# Side-chain swaps in a minibinder against a CopG domain protein

The target is a ribbon-helix-helix protein CopG domain-containing protein from TACK group archaea.

Target sequence: MILVIRGVDNKKLREFKAEAKRRGLSLSQALEEAIELWLKKVEADENNAAYEREKNRLKEYYGKYAVFAYGKLLGVYETLEDVTETLKKLSQRPRHSIVVRIGIDDAARAEMEWWGGSLSKSKL

Starting binder: EIYFSKGNIRILLERYGDGYRATVLYVDENGNVLYEFVVEFPFSSEDSLEEALRFVRDFLRNQ

Predicted structure:
């Protein structure tokens, strides 16, 4: 496919072309890579936002797995095997998903409440 | 930075931020990527690598 784009910043375009050349990529190859990265970033941002919206409600499911895709919570699952089967069955082909073991993977984020004092947590 | 391959599926597992990222690639007979799907296991935990490796194993099973 031939694509003509106007109004792109010259400095950015020069830097993009130079980087593609350094990597041994054609301009079209570099552009396809950039497009996929941008689309993946959009999906990742949406999934991260969904996690932030749901994280407090999910605390009651300590030790279970939360799965995010399509910018929303898909579900909470008992086992990693259930998570894997769910992700294999996704029909709309998302570019990104998030899997979090509730209260275990994200435990460090609960530290925000100690900013006014010193809380020492010995892990060993 | 671990690479797995079985049939038309290739998975790159790598450290990503405080966690792991599994990049699942579906390829054709010539090695062209038809579909890319990222599964992120974010946040620090002692189990993050084990979780990611189990995902990879289970995902490649019965492909």

All structures and binding outcomes here are computed predictions, not measurements.

## Phenylalanine 37 to methionine, aspartate 58 to valine

How do these swaps in the binder's fourth strand and helix compare with the start?

Prediction: The mutant is a better predicted binder and becomes the working design. Met37 keeps the aromatic ring's contacts with target Leu87 and Pro94 but loses His96 and Ser97. Asp58 sat near the target's like-charged Glu81, whereas Val58 packs against it and Thr84, and binder Arg61 gains a salt bridge to Glu81. Relieved repulsion may help, though neither swap is isolated.

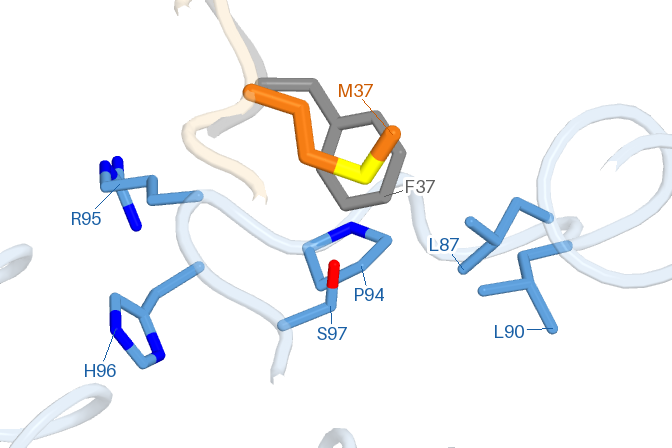
Phenylalanine 37 to methionine near target Leu87, Pro94 and His96, with the old side chain gray, the new orange and target residues blue. Only one of the repeated predictions is pictured each time, with dashes for its possible hydrogen bonds; a bond that most other predictions lack is treated as absent in the text.

## Glutamate 40 to methionine, phenylalanine 59 to histidine

What happens when the strand loses a charge and the helix gains polarity?

Prediction: The modelled interaction gets far weaker, with no reliable placement. Glu40 hydrogen-bonded to target His96, and Phe59 lay against target Thr84 and Lys88. Either loss could be responsible.

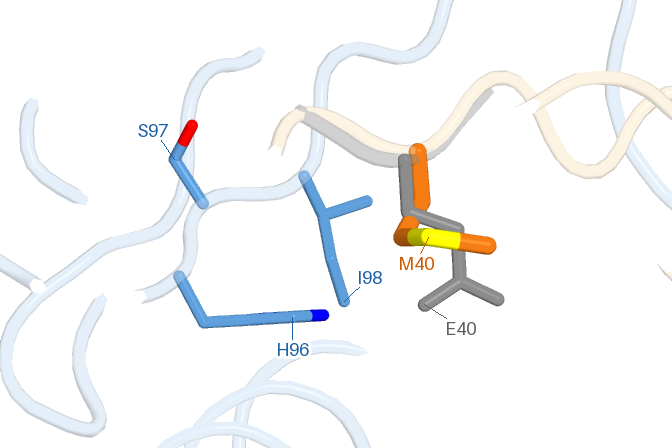
Glutamate 40 to methionine, overlaid on the earlier pose near target His96.

## Glutamate 36 to methionine, glutamate 51 to aspartate

Can the binder spare one acid and shorten another?

Prediction: The pair is predicted to be severely damaging, leaving the complex uncertain. Strand residue Glu36 formed a salt bridge with target Lys40, which methionine cannot do. Helix residue Glu51 reached target Tyr65 and Arg101.

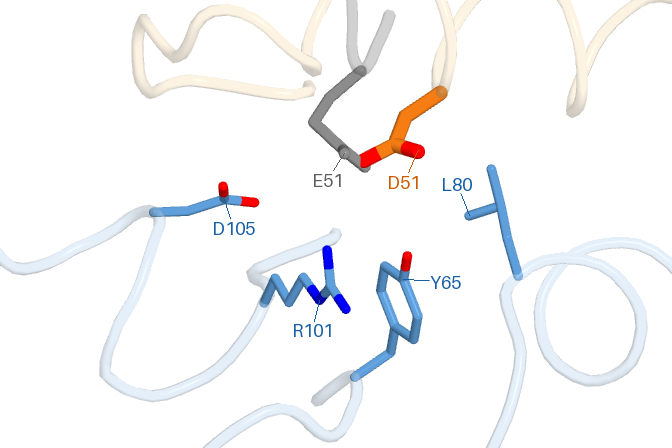
Glutamate 51 to aspartate near target Tyr65 and Arg101.

## Glutamate 36 to tyrosine, phenylalanine 59 to histidine

How do polar rings fare at these sites?

Prediction: This is a much poorer predicted binder, without a dependable pose. Tyrosine lacks the charge to pair with target Lys40, and histidine is less hydrophobic than Phe59. Both may contribute.

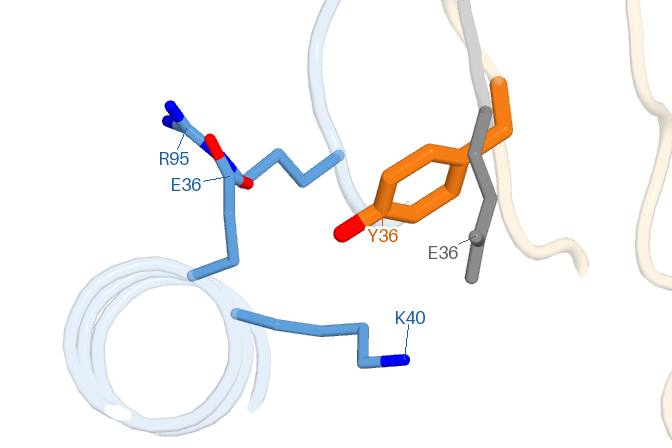
Glutamate 36 to tyrosine, overlaid on the earlier pose near target Lys40 and Arg95.

## Glutamate 40 to aspartate

Does shortening this strand acid matter?

Prediction: The swap is predicted to be advantageous and joins the working design. Asp40 keeps the hydrogen bond to target His96 and the backbone pairing with Ser97 and Val99, and now also packs against His96. The shorter side chain seems to fit more snugly.

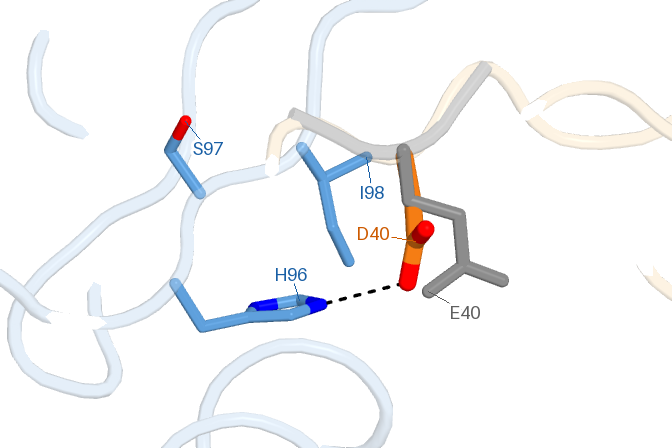
Glutamate 40 to aspartate beside target His96, Ser97 and Ile98.

## Serine 44 to histidine, phenylalanine 59 to isoleucine

What follows from a larger loop residue and a branched helix residue?

Prediction: The modelled interaction gets much weaker, and no trustworthy arrangement emerges. Ser44 hydrogen-bonded to target Asp105, where histidine may be too bulky. Isoleucine is hydrophobic but may not replace Phe59's flat face.

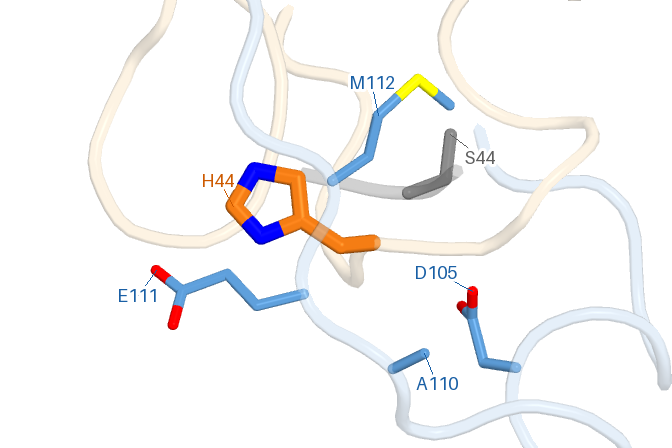
Serine 44 to histidine near target Asp105 and Met112.

## Aspartate 40 to glutamate, valine 58 to tyrosine

How does the binder respond to longer side chains here?

Prediction: It is a poorer predicted binder. Glu40 still hydrogen-bonds to target His96 but no longer packs on it. Tyr58 touches target Leu80, Glu81 and Thr84, as valine did, while binder Val39 and Phe55 each lose some packing. Undoing the earlier gain at 40 probably explains at least part of the drop.

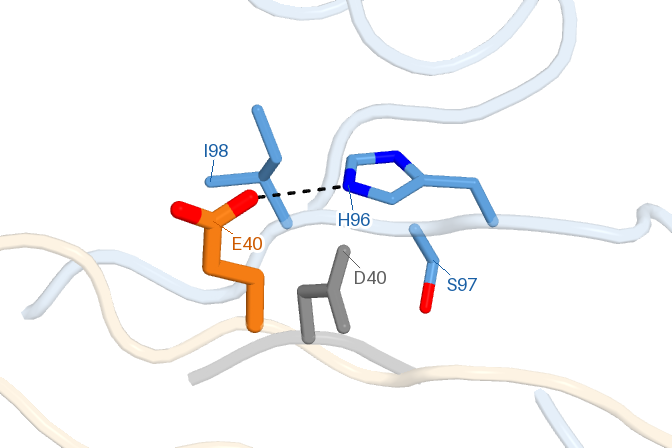
Aspartate 40 to glutamate beside target His96 and Ser97.

## Valine 58 to alanine, glutamine 63 to asparagine

What does trimming the helix and the final residue do?

Prediction: The modelled interaction gets weaker. Ala58 retains target Glu81 but loses Leu80 and Thr84. Binder residue 63 only grazes target Lys88 in either form, so lost packing at 58 is the likelier cause.

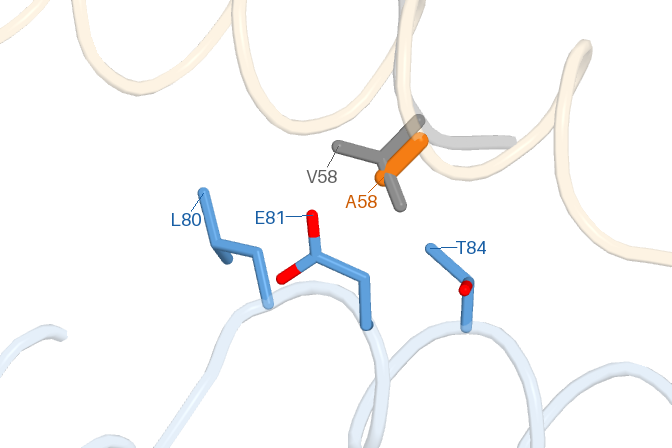
Valine 58 to alanine near target Leu80, Glu81 and Thr84.

## Valine 38 to aspartate, glutamate 51 to aspartate

How do aspartates fare in the strand and helix?

Prediction: The mutant is a better predicted binder, and both swaps enter the working design. Asp38 gives up valine's contact with target His96 but adds a salt bridge to Lys40, keeping its backbone pairing. Asp51 loses its bonds to target Tyr65 and Arg101, instead resting against Arg101 and the like-charged Asp105. The new bridge plausibly drives the gain. Asp51 evidently can be accommodated, which casts suspicion on Met36 in the earlier pairing.

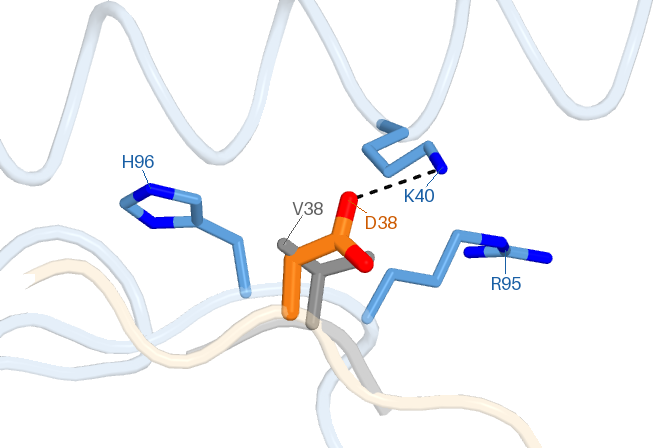
Valine 38 to aspartate near target Lys40, Arg95 and His96.

## Aspartate 40 to tryptophan, phenylalanine 59 to asparagine

Can aromatic bulk move from the helix to the strand?

Prediction: The exchange is predicted to be highly damaging, with no convincing complex. Tryptophan removes the small acid beside target His96, and asparagine offers little hydrophobic surface to target Thr84 and Lys88.

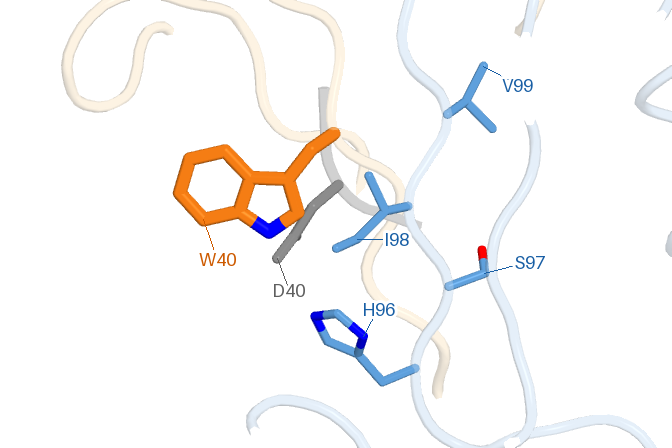
Aspartate 40 to tryptophan near target His96 and Ile98.

## Arginine 54 to glutamate

What does reversing this helix charge do?

Prediction: The swap is predicted to be tolerated, with essentially no change, and is not kept. Glu54 loses arginine's salt bridge to target Glu81 but still packs on Leu80. That bridge appears dispensable.

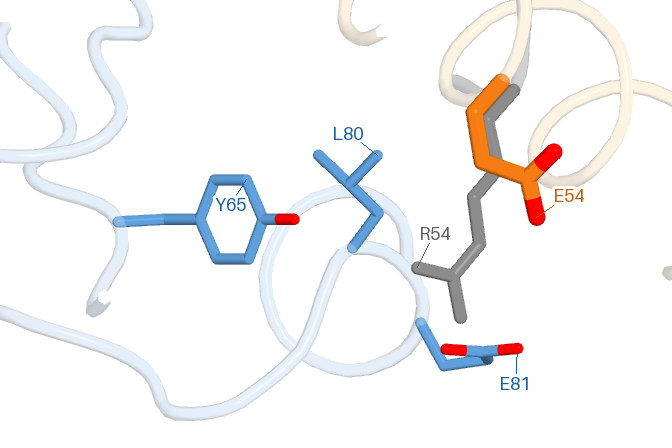
Arginine 54 to glutamate near target Leu80 and Glu81.

## Valine 39 to alanine, aspartate 40 to methionine

How do these neighboring strand swaps fare?

Prediction: The result is a far poorer predicted binder that cannot be placed reliably. Alanine probably falls short of target Val99, which Val39 touched, and methionine is ill suited to hydrogen bonding with target His96.

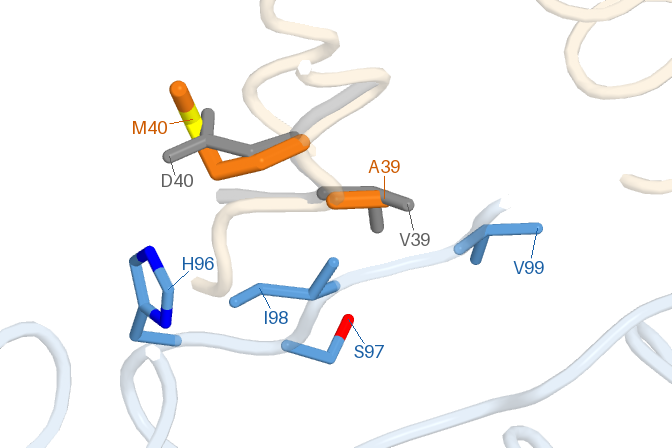
Valine 39 to alanine and aspartate 40 to methionine near target His96 and Val99.

## Aspartate 51 to glutamine, phenylalanine 55 to arginine

What happens when the helix loses an acid and gains a base?

Prediction: The modelled interaction gets far weaker, and the pose is unresolved. Glutamine removes a like charge near target Asp105, but arginine puts a charge where Phe55 packed on target Val83, Thr84 and Leu87. That largely hydrophobic patch makes Arg55 the likelier problem.

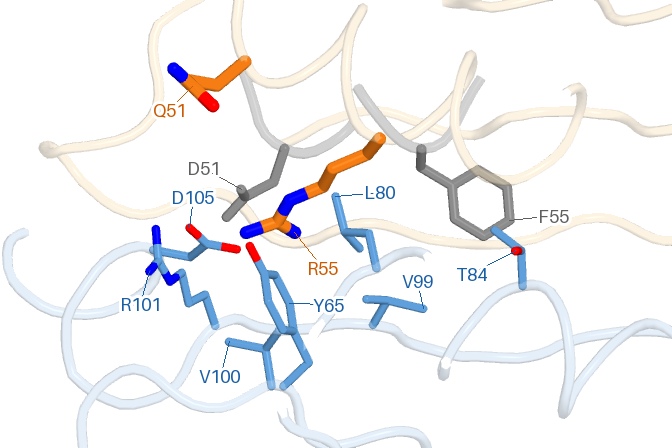
Aspartate 51 to glutamine and phenylalanine 55 to arginine, overlaid on the earlier pose near target Thr84, Arg101 and Asp105.

## Valine 39 to glycine, valine 58 to arginine

Can the binder trade away both valines?

Prediction: The swaps are predicted to be very damaging, leaving no credible pose. Glycine has no side chain for target Val99 and may loosen the strand. Arginine could in principle pair with target Glu81, but may fit poorly where compact Val58 sat.

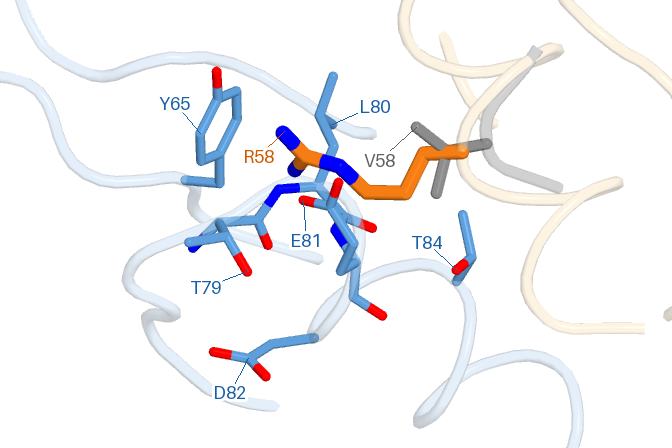
Valine 58 to arginine, overlaid on the earlier pose near target Glu81 and Thr84.

## Phenylalanine 41 to leucine, phenylalanine 59 to tryptophan

Do other hydrophobic residues serve in the strand and helix?

Prediction: This mutant is a much poorer predicted binder, its placement uncertain. Phe41 packed on target Val99, and Phe59 on Thr84 and Lys88. Shape may matter as well as hydrophobicity, though the swaps cannot be separated.

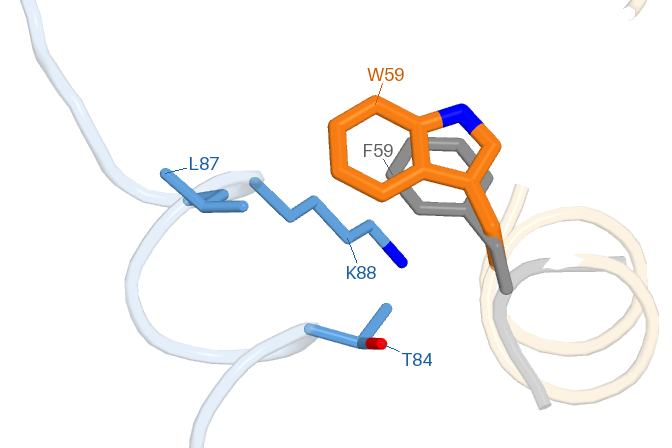
Phenylalanine 59 to tryptophan near target Thr84, Leu87 and Lys88.

## Aspartate 40 to tyrosine, arginine 61 to tyrosine

How do tyrosines compare with these charged strand and helix residues?

Prediction: The modelled interaction gets much weaker. Tyr40 keeps the backbone pairing and touches target His96, Trp115 and Gly116, but loses the hydrogen bond to His96. Tyr61 forfeits the salt bridge to target Glu81 and finds no lasting partner. Extra packing apparently cannot offset these polar losses.

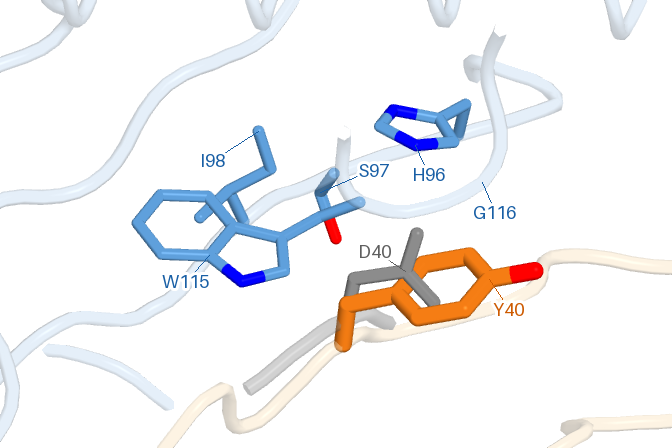
Aspartate 40 to tyrosine near target His96, Trp115 and Gly116.

## Tyrosine 26 to phenylalanine, methionine 37 to arginine

What comes of these swaps in the third and fourth strands?

Prediction: They are predicted to be severely damaging, with no well-defined complex. Tyr26 only brushed target Lys88, while Met37 packed on target Pro94 and Arg95. A positive charge near Arg95 is the likelier cause.

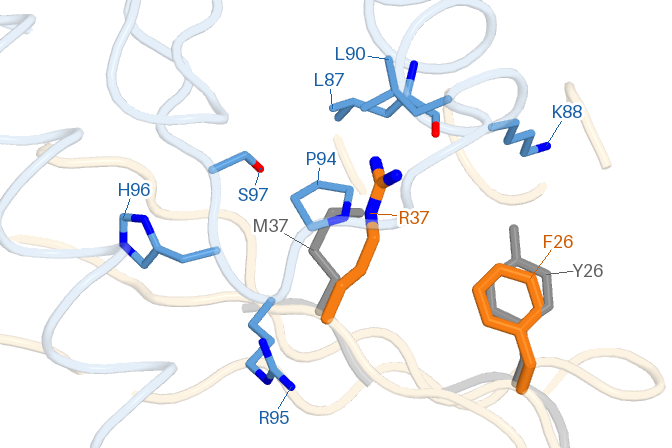
Tyrosine 26 to phenylalanine and methionine 37 to arginine, overlaid on the earlier pose near target Lys88, Pro94 and Arg95.

## Tyrosine 35 to aspartate, aspartate 47 to alanine

What if the strand gains an acid and the helix loses one?

Prediction: The pair is predicted to be tolerated, performing about the same, and is not kept. Asp35 trades tyrosine's hydrogen bond to the target Pro94 backbone for a salt bridge with Arg93. Ala47 touches target Ile104, as aspartate did.

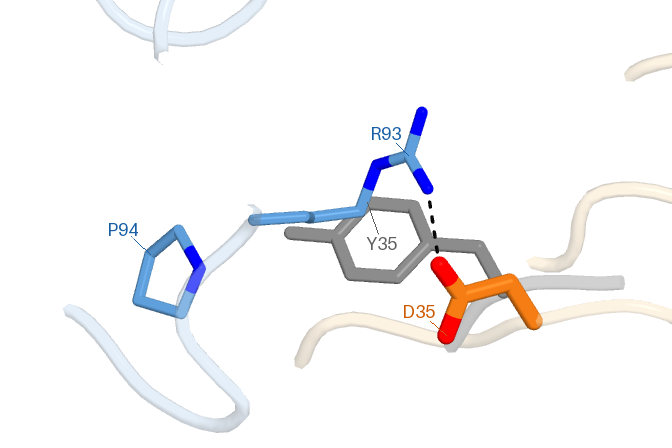
Tyrosine 35 to aspartate near target Arg93 and Pro94.

## What the target wants from a binder

The best design carries Met37, Asp38, Asp40, Asp51 and Val58. It is a far better predicted binder than the start, with a confidently modelled interface.

Final binder: EIYFSKGNIRILLERYGDGYRATVLYVDENGNVLYEMDVDFPFSSEDSLEDALRFVRVFLRNQ

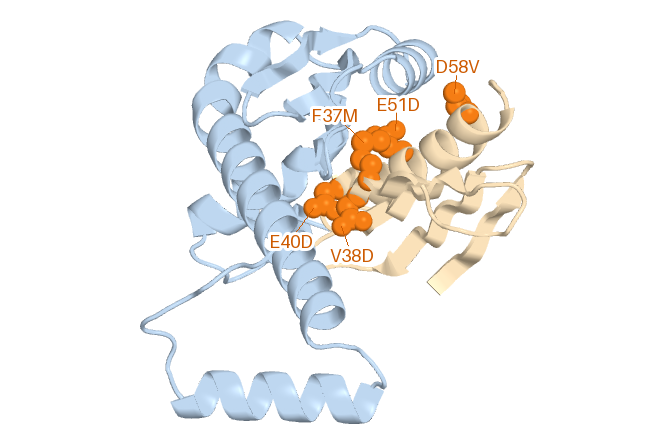
The final complex, with the target pale blue, the binder pale orange and changed side chains as orange spheres.

The predictions favor a binder strand whose backbone pairs with target Arg95, Ser97 and Val99. Along it, they favor acids at 36 and 38 for target Lys40, a short acid at 40 for His96, and hydrophobic residues at 37, 39 and 41. Binder Phe43, never varied, lies against target Tyr51, Val100 and Arg109.

On the binder's helix, they favor Phe55 and Phe59 against the target surface around Thr84, compact valine at 58, and probably Arg61 for target Glu81. Positions 35, 47 and 54 appear more forgiving.

The predictions disfavor losing the acid at 36 or 40, shrinking Val39, putting arginine at 37, 55 or 58, and replacing Phe59. These warnings all rest on paired swaps, so the blame for any single one remains an inference.